The starting design is a 64-residue minibinder whose three helices lie against a largely helical face of FlgC, a flagellar basal-body rod protein from Alphaproteobacteria. All structures and outcomes described here are computed predictions, not experimental measurements.

The target sequence is: MSGPIPDVTTIIGSGLLAERERMGLIASNIANADSVTVPGAQPYRAREPVFAAEPALNGSAADRVVVAGVVESAAPPKMTYDPGNPRADARGYVQGSNVDPAQQMTDLISATQNYAADIAVLDQSNKLDQAMLRSFIA

The starting binder sequence is: MSEEEKLKKLKEYEKKMKEAEKISEKVEAALGLLEVAFEDDPGFKENLEKLEKQLEKLEEEEKQ

Predicted structure:
């Protein structure tokens, strides 16, 4: 195979973009966890990224993780009987989201830790690459 | 903010997250990181404000 090798910055950037997308979705889910559905509208549903690995070049490179799409959680929304509530439906139920905020908070910490670790790896890789270049050119 | 200042702040939050022992400290570091990482996304600022309010509620419930 004589094609060009993928740019390292592009490969690492894809992983950072994937983690940034995940962080954004988790933050949005937490922000909307207590939302109440207006009658006749759709409830807020938790959004989750779908990750996919891009194929490795002839099995010699590590797979990259990319966001292939975003899906909504299938879990049912919370339903609370509160017929006096102005947002209650015809049966007297108030529909909330299907977000579990404690679970999402745990996922947020994990996602931000992963993003920060990737930033640290990228920063260290750039410093190594520049030092090696100076050694060969000087 | 410049790219160099942004990188510096992200590295500071990475260190804080590694050193944090309490969940509340990890949450605080995560919020700071999100603010920096999404600085250029004005739509995200509304989510960040709501996120902070939700975390305050969770912390108040633990004081019960």

The binder's second helix runs through the middle of the site, setting Ala30, Leu33, Leu34, Ala37 and Phe38 against a mostly nonpolar surface around target Met23, Leu108, Thr112 and Tyr115. The first helix follows the target from Thr112 to Asp123, and the third covers target Ala27, Ile30, Ala31 and Met105. Around the rim, binder Lys11, Asp40 and Lys57 form salt bridges with target Asp123, Arg20 and Asp34, respectively. Each candidate is made from the best design so far, the template, and compared with it.

We begin with Ile23Asn, in the second helix, where the isoleucine has no consistent contact with FlgC. Carrying this mutation, the binder is predicted to bind much like the template. The asparagine finds no lasting partner either, which probably explains why the added polarity matters little. The template stays as it is.

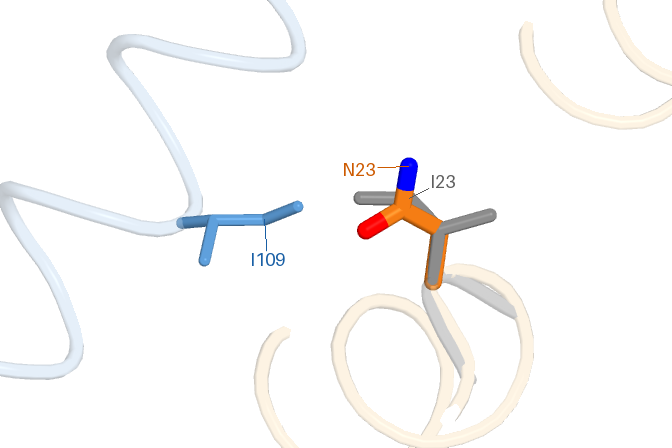
Ile23Asn near target Ile109, with the old side chain in gray, the new one in orange and the target in blue. The close-ups each come from a single predicted structure, whose polar contacts are dashed; a bond that most other predictions lack is treated as absent in the text.

Met17His changes a first-helix residue that rests against target Thr112 and Gln113. Under this mutation, predicted binding is worse. Histidine keeps both neighbors and even forms a hydrogen bond to Thr112, but a rigid, polar ring seems a poor substitute for a flexible, nonpolar chain that can mold itself to the surface.

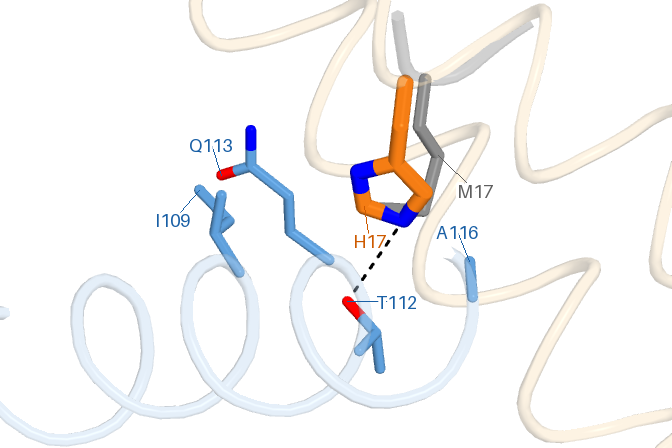
Met17His with target Ile109, Thr112, Gln113 and Ala116.

Near the start of that helix, Leu7Met replaces a leucine that only grazes target Ile119 and Asp123. Bearing this substitution, the binder is expected to bind with essentially unchanged strength. Methionine brushes the same residues just as lightly, so the exchange appears to add nothing, and leucine stays.

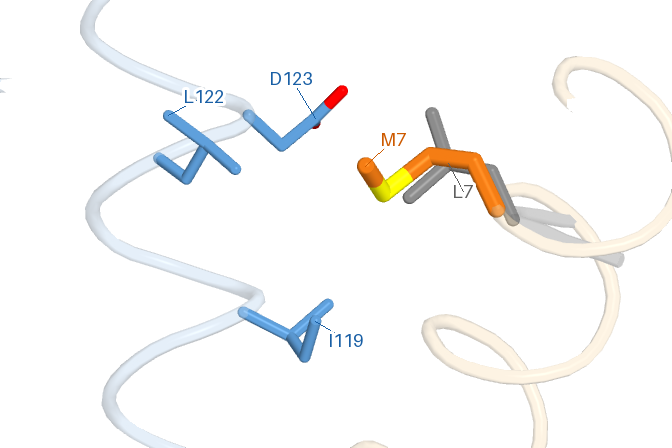
Leu7Met beside target Ile119, Leu122 and Asp123.

Leu33Trp falls in the central helix, where the leucine nestles among target Met23, Thr112, Tyr115 and Ala116. Predicted binding after this mutation is far weaker. The binder can no longer be placed reliably on FlgC, so there are no new contacts to interpret. My inference is that the bulky indole does not fit the space the leucine fills.

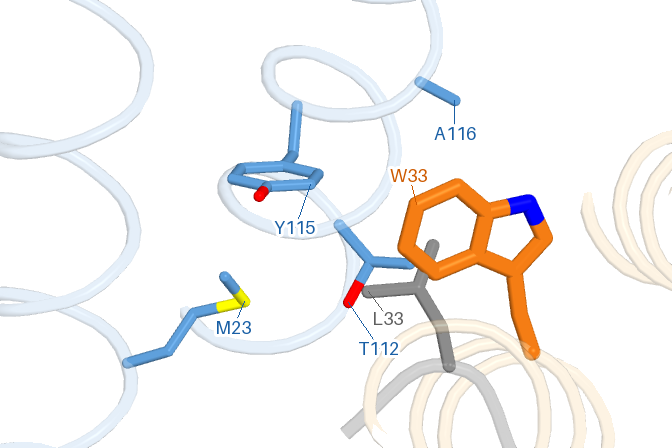
Leu33Trp with target Met23, Thr112, Tyr115 and Ala116.

At the end of the second helix, Phe38Ile replaces a ring lying over target Arg20, Met23 and Gly24. Compared with the template, it produces much looser modelled binding, and the arrangement of the complex becomes uncertain. Glycine leaves the target's backbone exposed, and a flat ring plausibly covers such a patch better than a shorter, branched side chain.

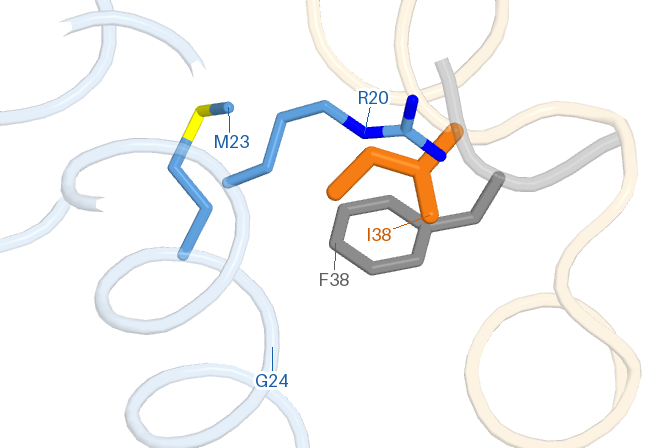
Phe38Ile with target Arg20, Met23 and Gly24.

Next door, Ala37Val enlarges a side chain that touches only target Tyr115. Carrying it, the binder is predicted to bind better than the template. Valine keeps Tyr115 and also reaches target Arg20 and Met23, suggesting that its extra methyl groups fill spare room beside the nonpolar core. This candidate becomes the template, and Val37 is carried forward.

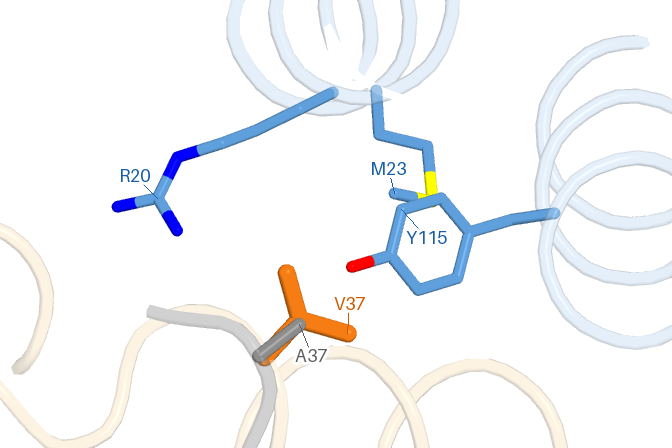
Ala37Val among target Arg20, Met23 and Tyr115.

Met17Asn returns to the methionine lying across target Thr112 and Gln113. Under this mutation, computed binding is far worse. Asparagine still meets Gln113 but loses Thr112. As with histidine, the position seems to miss a long, pliable, nonpolar chain, and the shorter reach may account for the heavier cost.

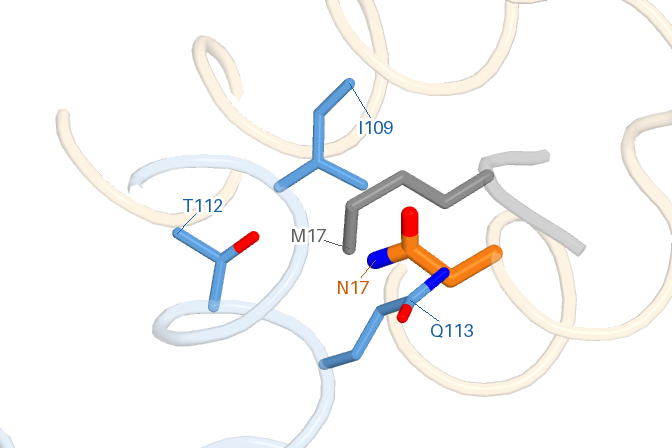
Met17Asn with target Ile109, Thr112 and Gln113.

In the third helix, Leu51Val shortens a residue that now contacts target Ala27, Ile30 and Ala31. With this substitution, the binder's predicted grip is about unchanged. Valine gives up Ala31 but keeps the others, while binder Phe44 gains a contact with target Gly24. These shifts may offset each other, and the template retains leucine.

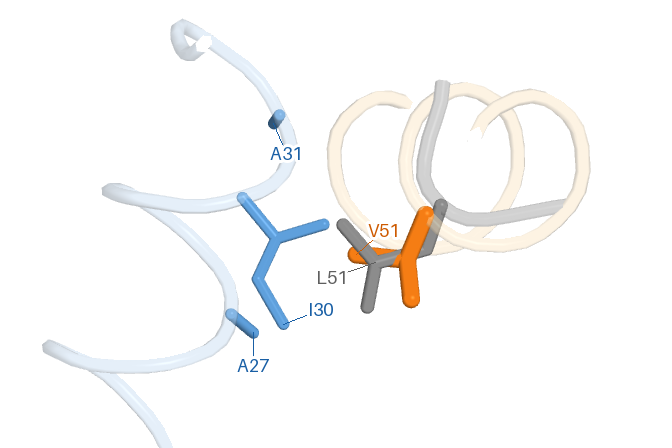
Leu51Val facing target Ala27, Ile30 and Ala31.

A turn farther along, Leu55His alters a leucine that just skims target Met105. Modelled binding afterward is about the same. Histidine makes an equally glancing contact, so the position is probably too peripheral for its polarity to count for much. The mutation is not kept.

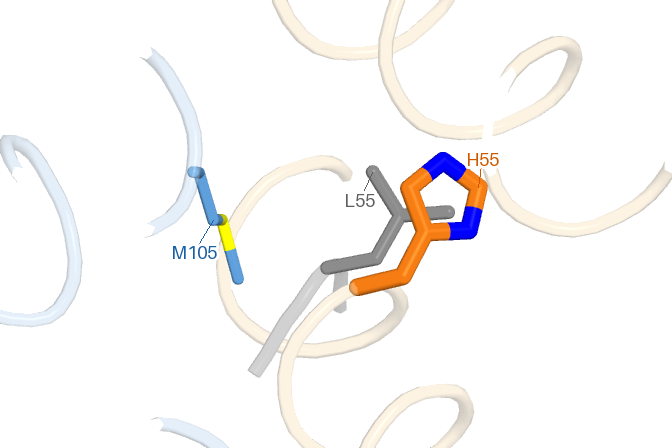
Leu55His near target Met105.

Back in the central helix, Leu34Val changes a leucine seated against target Met23, Leu108 and Thr112. Relative to the template, it gives looser predicted binding. Valine scarcely reaches any of those residues. Both side chains are hydrophobic, so the likely issue is length, with leucine extending far enough to close the gap to the target.

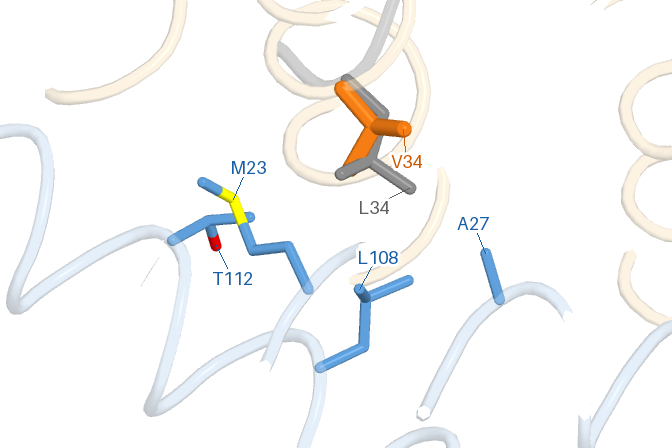
Leu34Val with target Met23, Ala27, Leu108 and Thr112.

Phe38Ile comes up again, now beside binder Val37, with the phenylalanine still covering target Arg20, Met23 and Gly24. Carrying it, the binder is predicted to bind far worse than the template. Once more no trustworthy placement emerges. The neighboring valine apparently cannot stand in for the ring, although it shares some of the same partners.

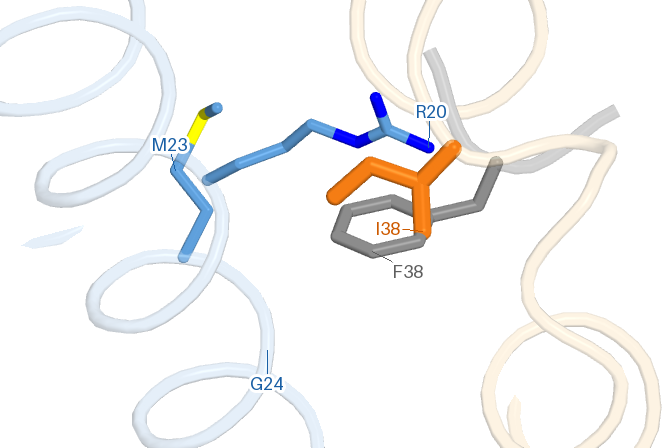
Phe38Ile in the Val37 template, with target Arg20, Met23 and Gly24.

Ile23Phe puts a ring where the current template's isoleucine lightly brushes target Ile109. Under this mutation, binding is computed to be worse. Phenylalanine settles against target Met105 and Ile109, so the contacts alone do not explain the loss. Since the smaller asparagine is tolerated, the added bulk may disturb how the helices sit.

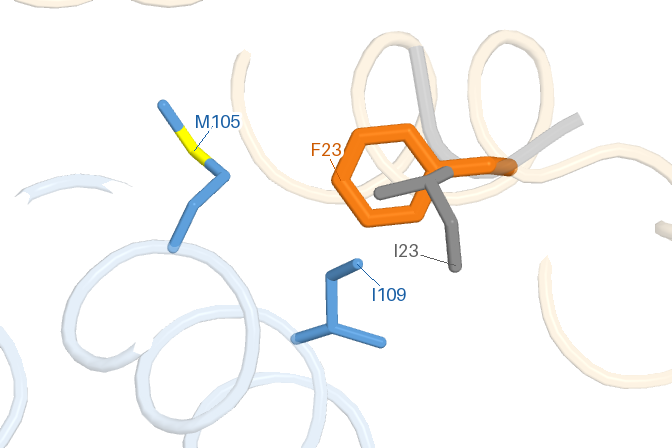
Ile23Phe beside target Met105 and Ile109.

Phe38Tyr adds a hydroxyl to the ring over target Arg20, Met23 and Gly24. Bearing this substitution, the binder is expected to bind about as strongly as before. Tyrosine leans on Arg20 and hydrogen-bonds to the backbone of Arg20 and Gly24, though the packing against Met23 and Gly24 drops away. Set beside the isoleucine results, this suggests that the aromatic ring is what matters. Phenylalanine remains in the template.

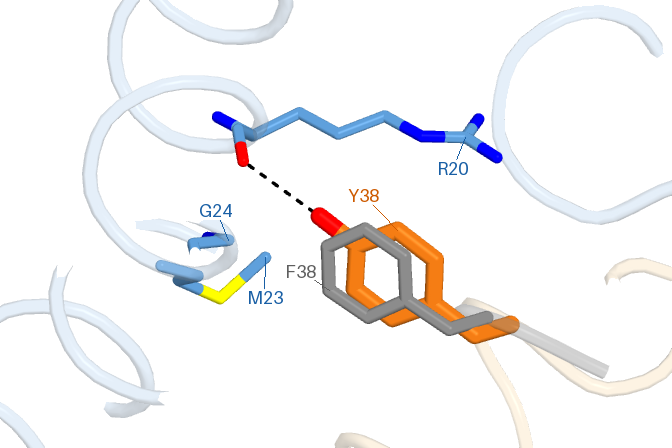
Phe38Tyr with target Arg20, Met23 and Gly24.

Met17Tyr brings an aromatic side chain to the first-helix position that contacts target Thr112 and Gln113. Predicted binding after the change is much weaker. Tyrosine loses both partners and lies against target Ile109 instead. The large, stiff ring probably cannot occupy methionine's place, consistent with histidine and asparagine in pointing to a slender, flexible, nonpolar chain.

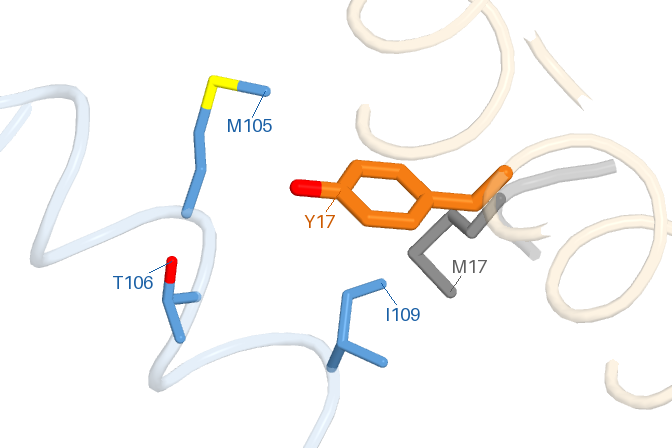
Met17Tyr with target Met105, Thr106 and Ile109, the old binder superimposed on the new pose.

Leu7Arg introduces a positive charge at a leucine that, in this template, rests on target Asp123. The comparison predicts looser binding. One might expect a salt bridge to the aspartate, but the arginine merely grazes target Asn126. Unlike the uncharged methionine, it seems to trade a modest packing contact for a charge with no partner on the target.

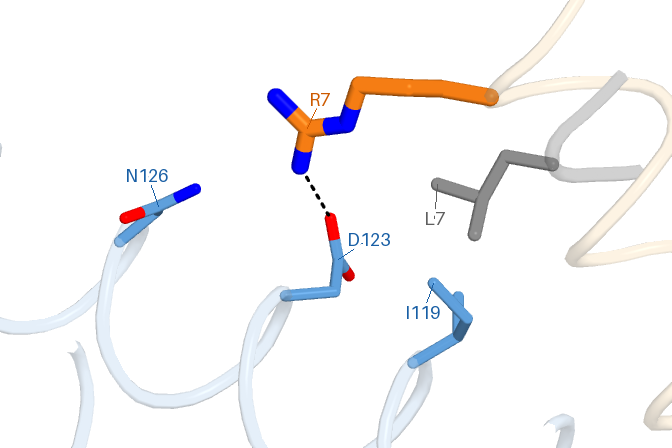
Leu7Arg near target Ile119, Asp123 and Asn126.

Asn47Met replaces a third-helix asparagine that hydrogen-bonds to target Ser28 and touches target Ala31. Carrying it, the binder is predicted to bind like the template. Methionine loses the hydrogen bond but spreads across target Ala27, Ser28 and Ala31, which looks like an even trade of polar bonding for packing. Asparagine stays.

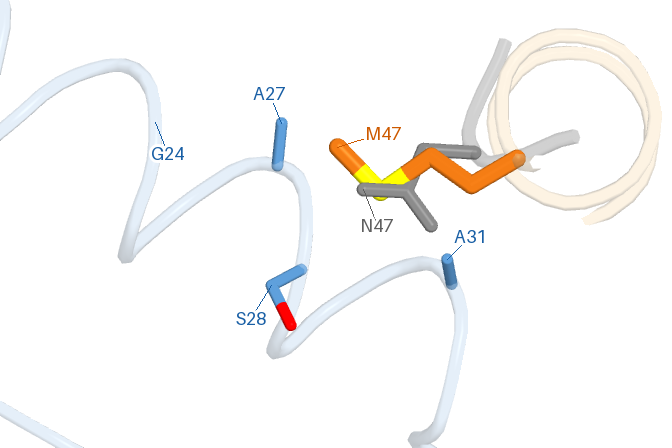
Asn47Met with target Gly24, Ala27, Ser28 and Ala31.

Farther along that helix, Gln54Arg changes a glutamine that lies against target Ile30 and hydrogen-bonds to target Asp34. Under this mutation, modelled binding is worse. Arginine keeps Ile30, forms a salt bridge with Asp34 and reaches target Pro101 and Met105, so the contacts offer no clear explanation. Stripping water from a charged group beside nonpolar residues may cost more than the salt bridge returns.

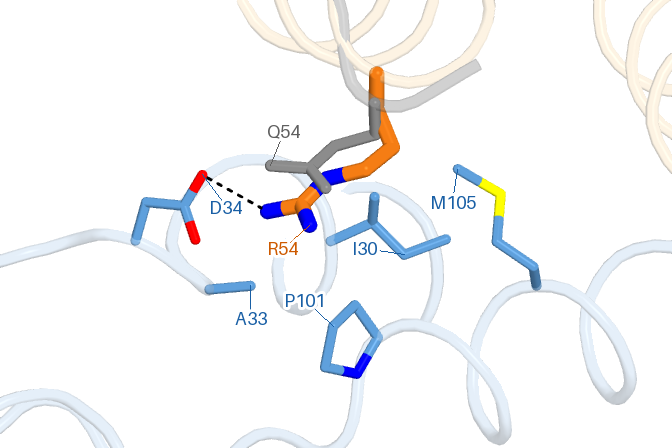
Gln54Arg among target Ile30, Asp34, Pro101 and Met105.

In the first helix, Leu10Ile moves the branch point of a side chain that contacts target Ile119. Bearing this substitution, the binder is predicted to bind FlgC more strongly. Isoleucine sits against target Ala116 instead, a helical turn closer to the center of the site. Size and hydrophobicity hardly change, so a better match of shape is the likely reason. This candidate becomes the template, with Ile10 joining Val37.

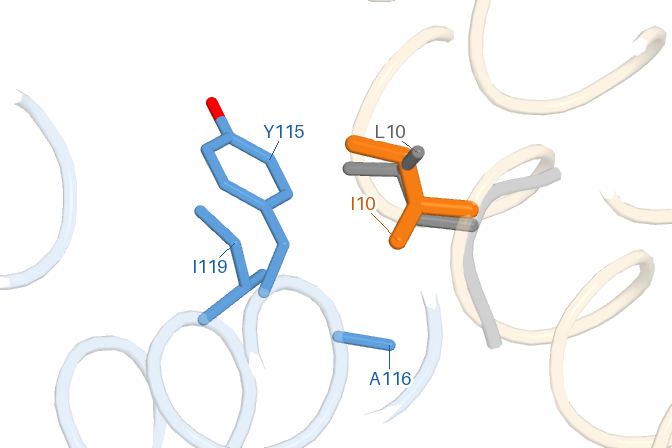
Leu10Ile with target Tyr115, Ala116 and Ile119.

Lys50Asp reverses the charge of a third-helix residue that touches target Ala31. Computed binding afterward is about the same. Aspartate meets the same alanine, and neither side chain forms a salt bridge with the target, so the sign of the charge probably matters little here. Lysine is retained.

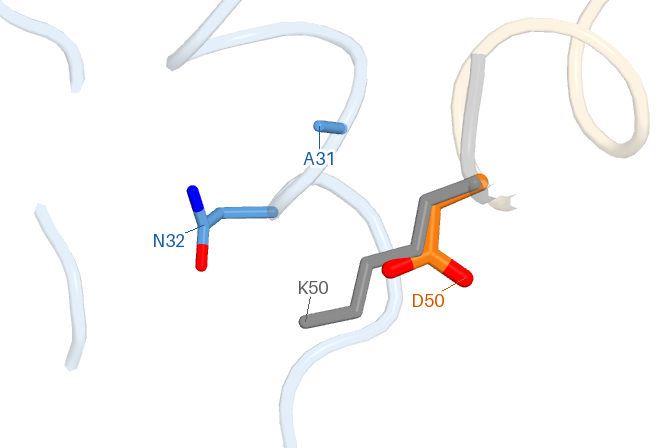
Lys50Asp beside target Ala31 and Asn32.

The best design overall is Leu10Ile/Ala37Val, which has a confidently modelled interface and is predicted to bind far better than the starting design.

Its sequence is: MSEEEKLKKIKEYEKKMKEAEKISEKVEAALGLLEVVFEDDPGFKENLEKLEKQLEKLEEEEKQ

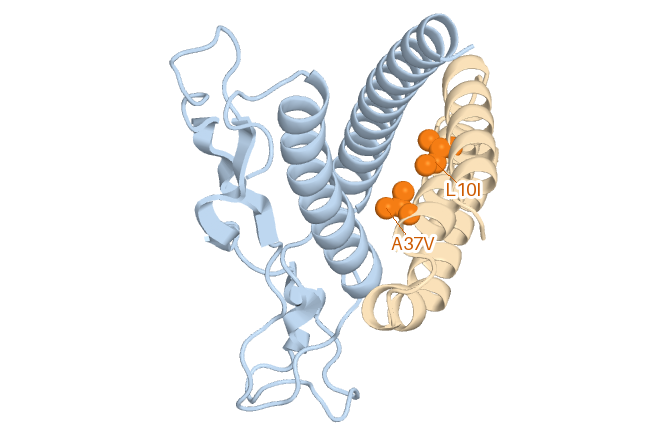
The final complex, with FlgC in pale blue, the binder in pale orange, and binder Ile10 and Val37 as orange spheres.

Against this face of FlgC, the predictions favor a closely fitted nonpolar core carried by the binder's second helix. That means leucine rather than tryptophan at position 33, leucine's reach at 34, valine rather than alanine at 37, and an aromatic ring, phenylalanine or tyrosine, at 38 over target Arg20 and Gly24. On the first helix they favor isoleucine at 10 against target Ala116 and flexible methionine at 17 across target Thr112 and Gln113. At the rim, glutamine is preferred to arginine at binder position 54. The salt bridges from binder Lys11 and Lys57 persist, although no mutation tests their worth.

Binder positions 47, 50, 51 and 55 each accept the substitution tried without a clear gain. What the predictions argue against is crowding or shortening the core leucines, removing the ring at 38, placing a ring or a short polar group at 17, adding bulk at 23, or putting arginine at 7. An added hydrogen bond, salt bridge or packing contact is not enough in itself, and the predicted gains come from small adjustments to the size and shape of nonpolar side chains already facing the target.